The surface this binder covers is a helix on the target together with the neighbouring strands and loops, a patch that mixes aliphatic and aromatic side chains with several lysines and arginines. The target is a HicA family toxin from a type II toxin-antitoxin system of Alphaproteobacteria, and the binder is a helical minibinder of 77 residues.

Target sequence: MSKGDKLLQAMMRNPAGDWRISDVEVVCTQYGLSCSPPTGGGSHYRVSHPKLFEILTIPARRPIKPIYIKQLVAYIERIVRPANDP

Starting binder: SSEAYEALINFFAQLFEAFEDNDFEAAVEITRSYKERQGLSKKELVAAFLEGLEKFLDDDEAADMIERFKDVLKEVQ

In silico complex, binder last:
């Protein structure tokens, strides 16, 4: 199990942990997500994936609030657990 | 349903962010958009808001969110 897989599982078990933007970046890399720092003086990272229309905005303030961790987990689950039915 | 859960968590994440940015007008527009997309009455919007408080926020965050959302509700039909 990769470091990114272990981090995602830990986020699922405890969204209220002391999560940092660097943890988010590791998880994003593992699952093929784009994780871009803010442009134009903003404070939010942008998370996206080619298969999903939605773009997440995650404040980099430490620790990352649990609501954003829950949102990230739900986003990734749409990528890794699609329906296999014809 | 997972679609309803995702819509609710996205609404809360956007709303929380708008309040952290002190962007009241964004909070109003986020709320109006959520209400319209989900086809909710104002009563149903309040019920969804209360559900999100319970599911996504601790007691301190919920208390702060309630106080700010009261003002948003005045601007939403």
């Amino acid at each position: 199990m990769s470091k990114g897989d272990k981090l995602l599982q830990a986020m699922m078990r405890n969204p209220a942990g002391d999560w940092r933007i660097s943890d988010v970046e590791v998880v994003c890399t593992q699952y093929g997500l784009s994780c871009s720092p803010p442009t134009g003086g903003g404070s939010h990272y942008r998370v996206s994936h080619p298969k999903l229309f939605e773009i997440l905005t995650i404040p980099a303030r430490r620790p990352i609030k649990p609501i954003y961790i829950k949102q990230l987990v739900a986003y990734i689950e749409r990528i890794v657990r699609p329906a296999n039915d014809p | 349903s997972s679609e309803a859960y995702e819509a609710l968590i996205n609404f809360f994440a956007q709303l929380f962010e708008a309040f952290e940015d002190n962007d009241f007008e964004a909070a109003v527009e986020i709320t109006r958009s959520y209400k319209e997309r989900q086809g909710l009455s104002k009563k149903e919007l309040v019920a969804a808001f209360l559900e999100g408080l319970e599911k996504f926020l601790d007691d301190d965050e919920a208390a702060d969110m309630i106080e700010r959302f009261k003002d948003v509700l005045k601007e939403v039909q």

Every effect reported here rests on a computed assessment of a predicted structure, so neither structures nor outcomes were measured. Each mutant was made from, and compared with, the baseline, meaning the best design up to that point. At first that was the starting binder, which could not be placed on the target with any confidence.

The A13W mutant, in the binder's first helix, was predicted to bind less tightly than the baseline. Neither version had a reliable position on the target, so no contacts could explain the drop. Alanine stayed.

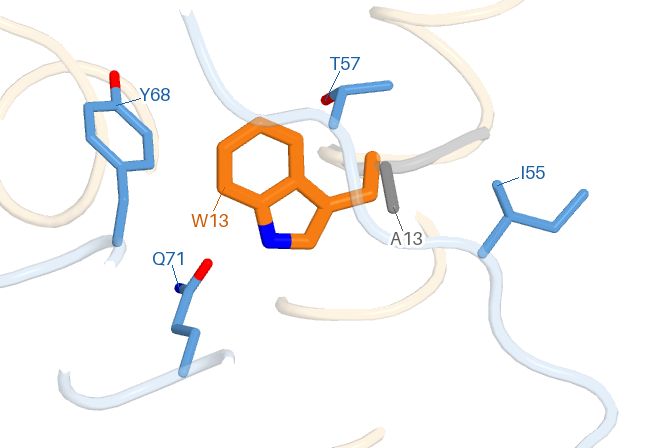
A13W near target T57, Y68 and Q71, with the old binder laid onto the new pose, the old side chain in gray, the new one in orange and target residues in blue. In every panel, a dashed line is a polar contact in that particular model; only those that persist from model to model count as bonds in the text.

The double change E20W/F56E, in helices 1 and 3, hurt predicted binding. The placement was still uncertain, and the effects of the two changes could not be separated. Neither was kept.

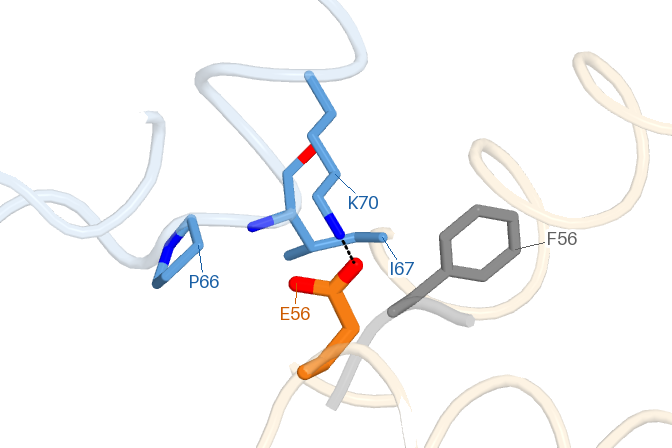
The F56E change, with target P66, I67 and K70.

I9V, which trimmed one carbon from a helix 1 side chain, was predicted to reduce affinity. Again there was no trustworthy interface to interpret, and the starting binder remained the baseline.

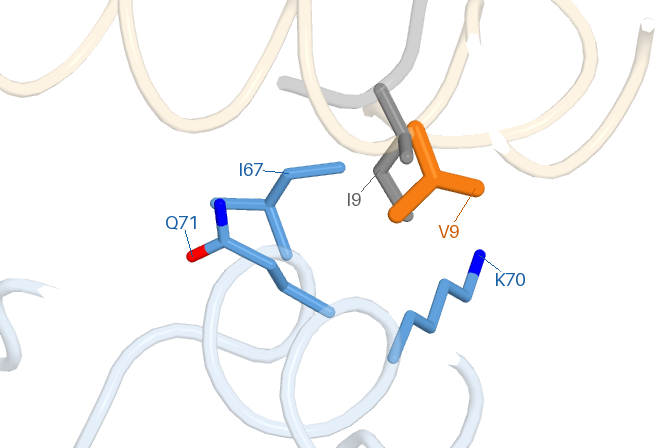
I9V beside target I67, K70 and Q71.

Carrying E17L in helix 1, the binder formed a far stronger modelled interaction than the baseline. It now had a well-defined position, with the leucine resting against target strand residues T57 and P59 and against Y68 of the target helix. A threonine methyl, a proline ring and a tyrosine ring make a largely nonpolar surface, which probably suited leucine much better than a carboxylate that is costly to strip of water. E17L was carried forward.

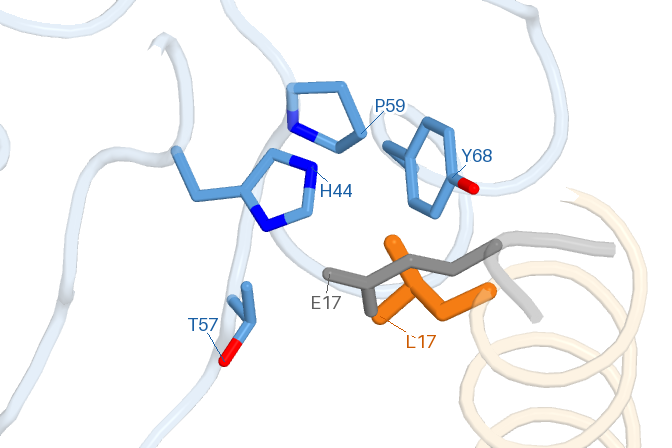
E17L among target H44, T57, P59 and Y68.

With L17F in place, predicted binding was far weaker than for the baseline. Where leucine had met target T57, P59 and Y68, the phenylalanine mutant no longer docked convincingly at all. Being hydrophobic was apparently not enough, and the rigid ring may have been too large for the space. The change was dropped.

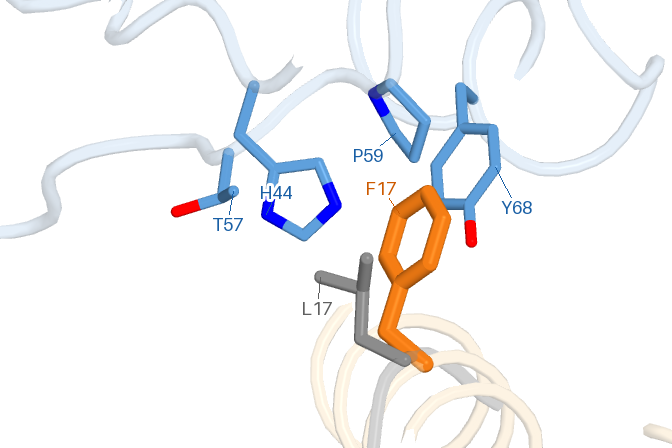
The L17F mutant laid onto the earlier design's pose, with target H44, T57, P59 and Y68.

By the prediction, L17H would make binding weaker. Histidine retained the contacts with target T57, P59 and Y68, and it also touched and hydrogen-bonded to target H44. That bond presumably did not repay the cost of putting a polar ring against a mostly nonpolar patch, so leucine stayed.

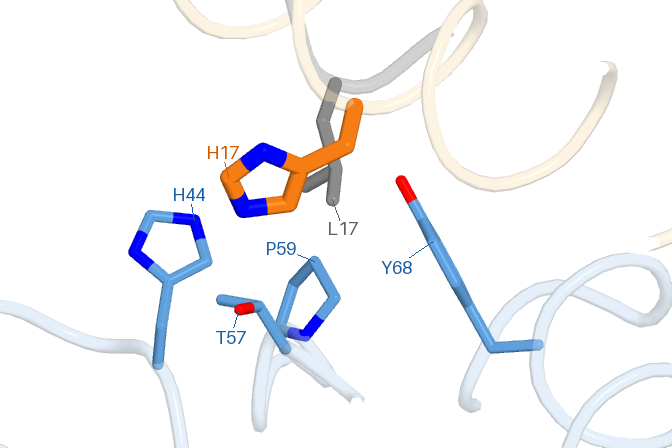
L17H with target H44, T57, P59 and Y68.

The E6F mutant, near the start of helix 1, was predicted to bind far more tightly than the baseline. The glutamate had lain against target R78 and formed a salt bridge with it. Phenylalanine gave up the charge pairing but stayed against R78, and also reached A74 and Y75 on the target helix and E54 in a target loop. Covering this wider surface with a ring was likely worth more than an exposed salt bridge.

Elsewhere, binder Y5, F16 and R37 picked up target A74, I67 and F53 respectively, while binder E61 lost its salt bridge to target K65. The baseline became E6F/E17L.

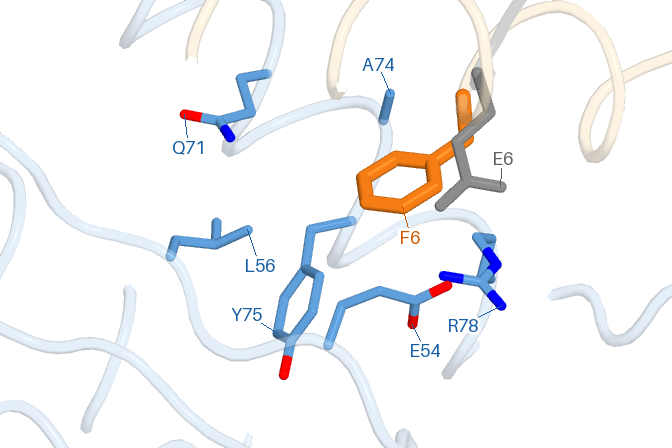
E6F surrounded by target E54, L56, A74, Y75 and R78.

The E20M change in helix 1 was neutral for predicted binding. Glutamate had only grazed target K65 and Y68, and methionine found no consistent partner, as one might expect at the rim of an interface. Binder E61 regained its salt bridge with target K65, and binder F16 lost touch with target I67. The change was not kept.

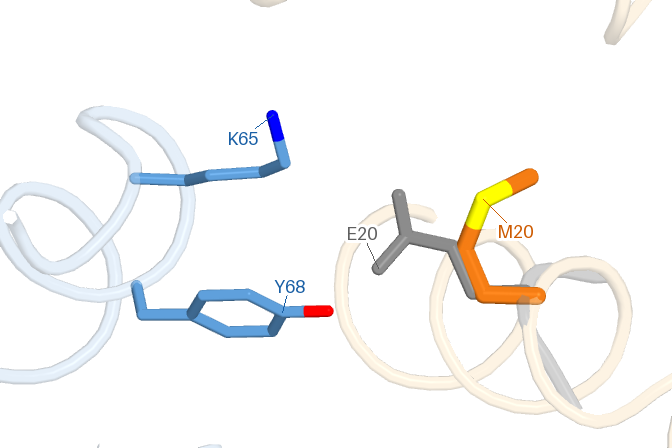
E20M near target K65 and Y68.

Compared with the baseline, F6Q was predicted to lower affinity. Glutamine still lay against target A74, Y75 and R78 and added a hydrogen bond to the Y75 backbone, but it did not reach E54. Binder A13 also lost target Q71, and binder F16 lost target Y68. As at position 17, a new hydrogen bond seemed a poor exchange for a well-fitting nonpolar side chain, and F6 was retained.

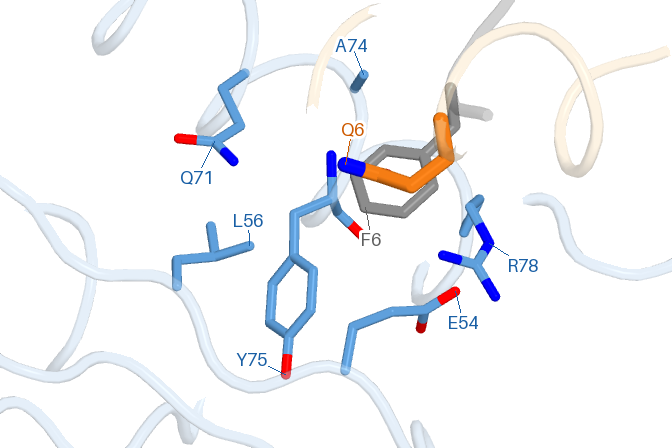
F6Q with target E54, A74, Y75 and R78.

With K55Q/F56Y in helix 3, the computed interaction was weaker than the baseline's. Binder position 55 kept its hydrogen bond to target K70, a backbone interaction that survived the side-chain swap. At position 56, phenylalanine had only brushed target I67 and K70, whereas tyrosine settled against both. Binder I9 and F12 also gained contact with target I67, and binder E20 paired with target R61. These added contacts did not explain the loss, and neither change could be blamed alone. Both were dropped.

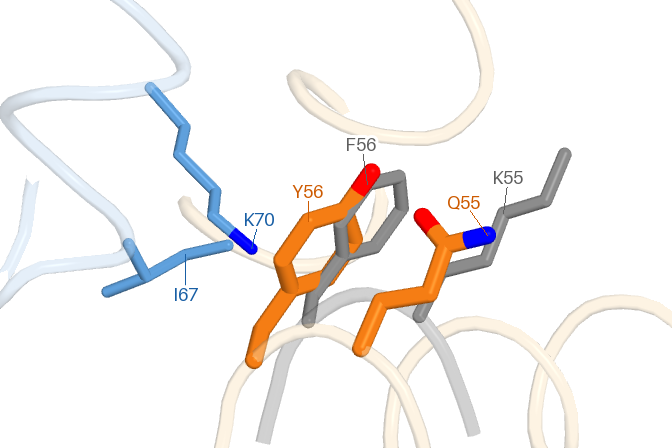
K55Q/F56Y beside target I67 and K70.

With I9V/F12M in helix 1, predicted binding was stronger than for the baseline. Little changed locally: valine lay against target K70 and Q71 as isoleucine had, and methionine skimmed target I67 as phenylalanine had. The gains came elsewhere, with binder E20 forming a salt bridge to target R61, binder F56 meeting target K70 and binder L57 meeting target I67.

Slimmer side chains may have let the binder settle a little differently. I9V alone had been unfavourable, but in the poorly placed starting binder, so the difference could reflect either F12M or the new background. The pair went forward together, making the baseline E6F/I9V/F12M/E17L.

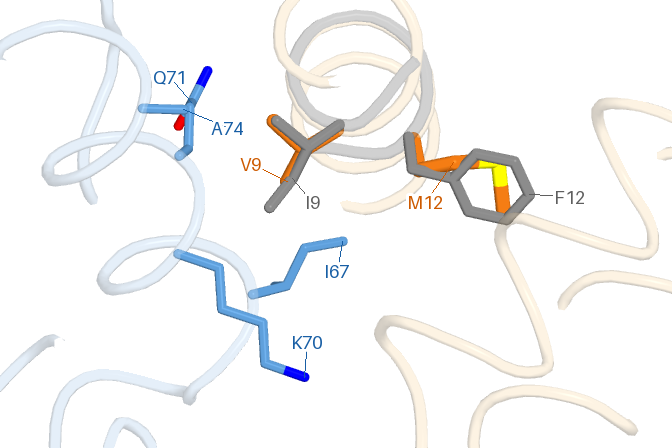
I9V/F12M with target I67, K70, Q71 and A74.

V9F was expected, from its modelled complex, to make binding far weaker. The ring kept valine's contacts with target K70 and Q71 and extended to A74. However, binder Y5 lost target A74, binder A13 lost target Q71, and the backbone hydrogen bond between binder K55 and target K70 disappeared. Binder L17 and E20 made new contacts with target Y68, which suggested that the extra bulk had shifted the binder along the target helix. Valine stayed.

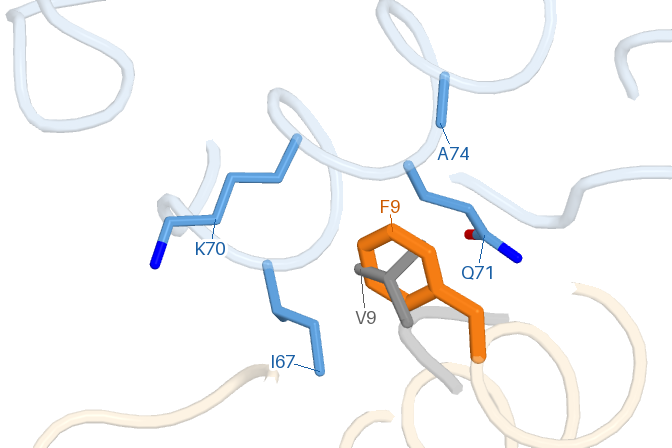
V9F against target I67, K70, Q71 and A74.

The F6D/R37I mutant, in helices 1 and 2, was predicted to bind much less tightly. In the baseline, F6 touched target E54, L56, A74, Y75 and R78, while binder R37 lay against target F53. The mutant could not be placed reliably. Swapping the ring for a short carboxylate was a plausible cause, given how glutamate and glutamine had fared there, but R37I may have contributed. Neither was kept.

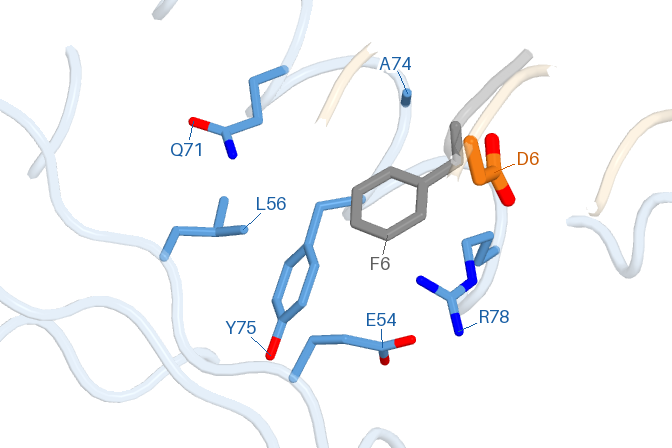
The F6D change, with target E54, L56, A74, Y75 and R78.

E3T/L17V, both in helix 1, left predicted binding about the same. Threonine gave up the contact that binder E3 had made with target A83. Valine touched target P59 and Y68, where leucine in this baseline touched H44, T57 and P59. Position 17 thus appeared to tolerate a smaller aliphatic side chain, although the two changes could have offset each other. The baseline was unchanged.

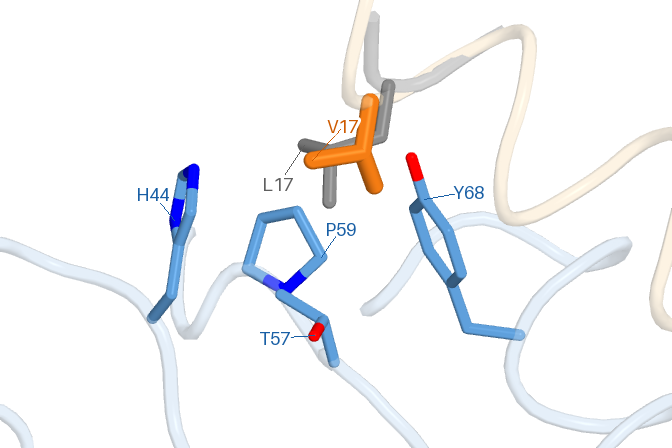
The L17V change, with target H44, T57, P59 and Y68.

F56E on its own was predicted to reduce affinity sharply. The phenylalanine had rested on target I67 and K70. Glutamate still touched I67 and formed a salt bridge with K70, and binder E3 gained another with target R78, while binder A13 lost target I67. A nearby lysine can make an acid look attractive, but much of its side chain is hydrocarbon, and together with I67 it probably offered a better seat for a ring. F56 stayed.

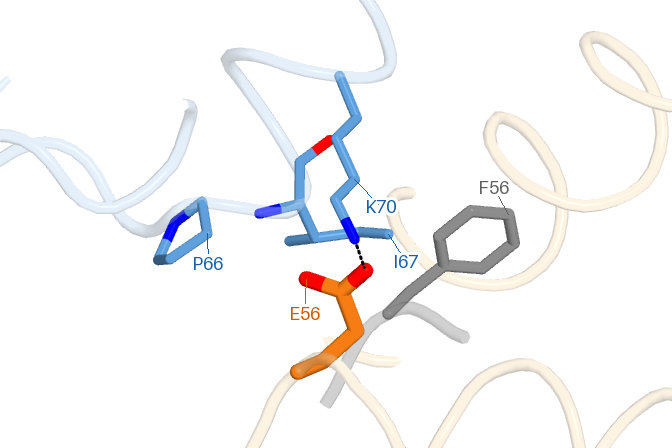
F56E next to target P66, I67 and K70.

Carrying F6H/A13F in helix 1, the binder made a far weaker modelled interaction and had no dependable placement. F6 had covered the patch around target Y75, and A13 had nestled against target I67, Y68 and Q71. Added polarity at the first site or added bulk at the second could have been responsible. The pair was discarded.

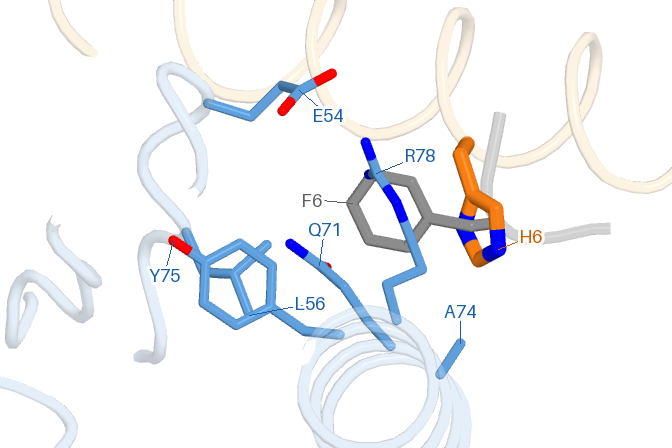
The F6H change, with target E54, L56, A74, Y75 and R78.

With F16Y in helix 1, predicted binding was about the same as for the baseline. Phenylalanine had lain against target K65 and Y68, and tyrosine kept only K65, while binder E3 gained a salt bridge with target R78. The site may have been open enough to solvent to take a hydroxyl at little cost. The baseline kept F16.

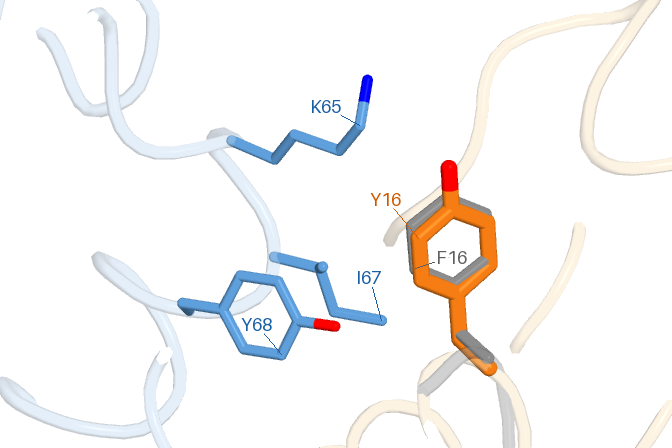
F16Y beside target K65, I67 and Y68.

A13W, made on this baseline, was predicted to make binding far weaker. The mutant could not be confidently positioned, so its own contacts offered no explanation. Still, alanine had reached target I67, Y68 and Q71 with only a methyl group, which suggested that the two helices ran too close there to admit an indole. That reading also fitted the earlier mutants with large rings at position 13, and alanine was kept.

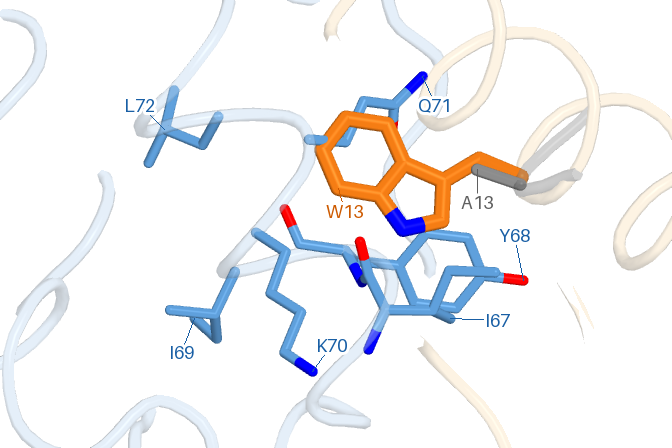
The A13W mutant laid onto the earlier design's pose, with target I67, Y68, K70 and Q71.

The best design overall was E6F/I9V/F12M/E17L, which had a confidently modelled interface and was predicted to bind far more tightly than the starting binder.

Final binder: SSEAYFALVNFMAQLFLAFEDNDFEAAVEITRSYKERQGLSKKELVAAFLEGLEKFLDDDEAADMIERFKDVLKEVQ

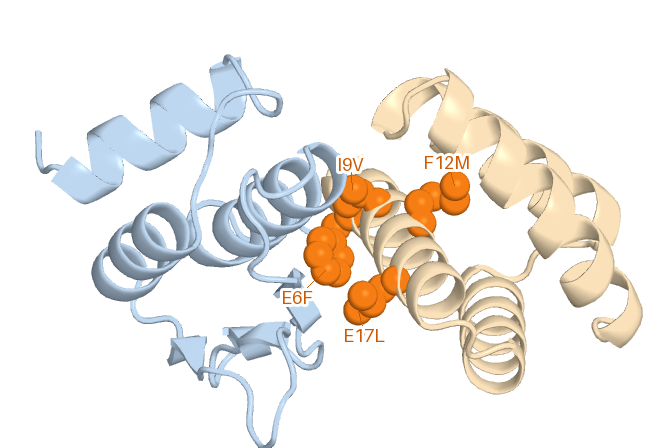
The whole final complex, with the target in pale blue, the binder in pale orange and the side chains from E6F/I9V/F12M/E17L as orange spheres.

Against this target, the predictions favoured a binder that lays its first helix along the target helix with a nonpolar anchor near each end. Binder position 6 did best with phenylalanine, spread over target E54, L56, A74, Y75 and R78. Position 17 wanted an aliphatic side chain on the patch around target P59, either leucine or possibly valine. Between the anchors, small residues were preferred: alanine at 13 against target I67, Y68 and Q71, and valine at 9 against target K70 and Q71, the latter favoured only as tested alongside methionine at 12. From helix 3, phenylalanine at 56 covered target I67 and K70. Binder positions 16 and 20 were more forgiving, accepting tyrosine and methionine respectively.

The predictions argued against rings at binder positions 9, 13 and 17, and against charged or polar side chains at 6, 17 and 56, even where these offered a hydrogen bond or a salt bridge to the target.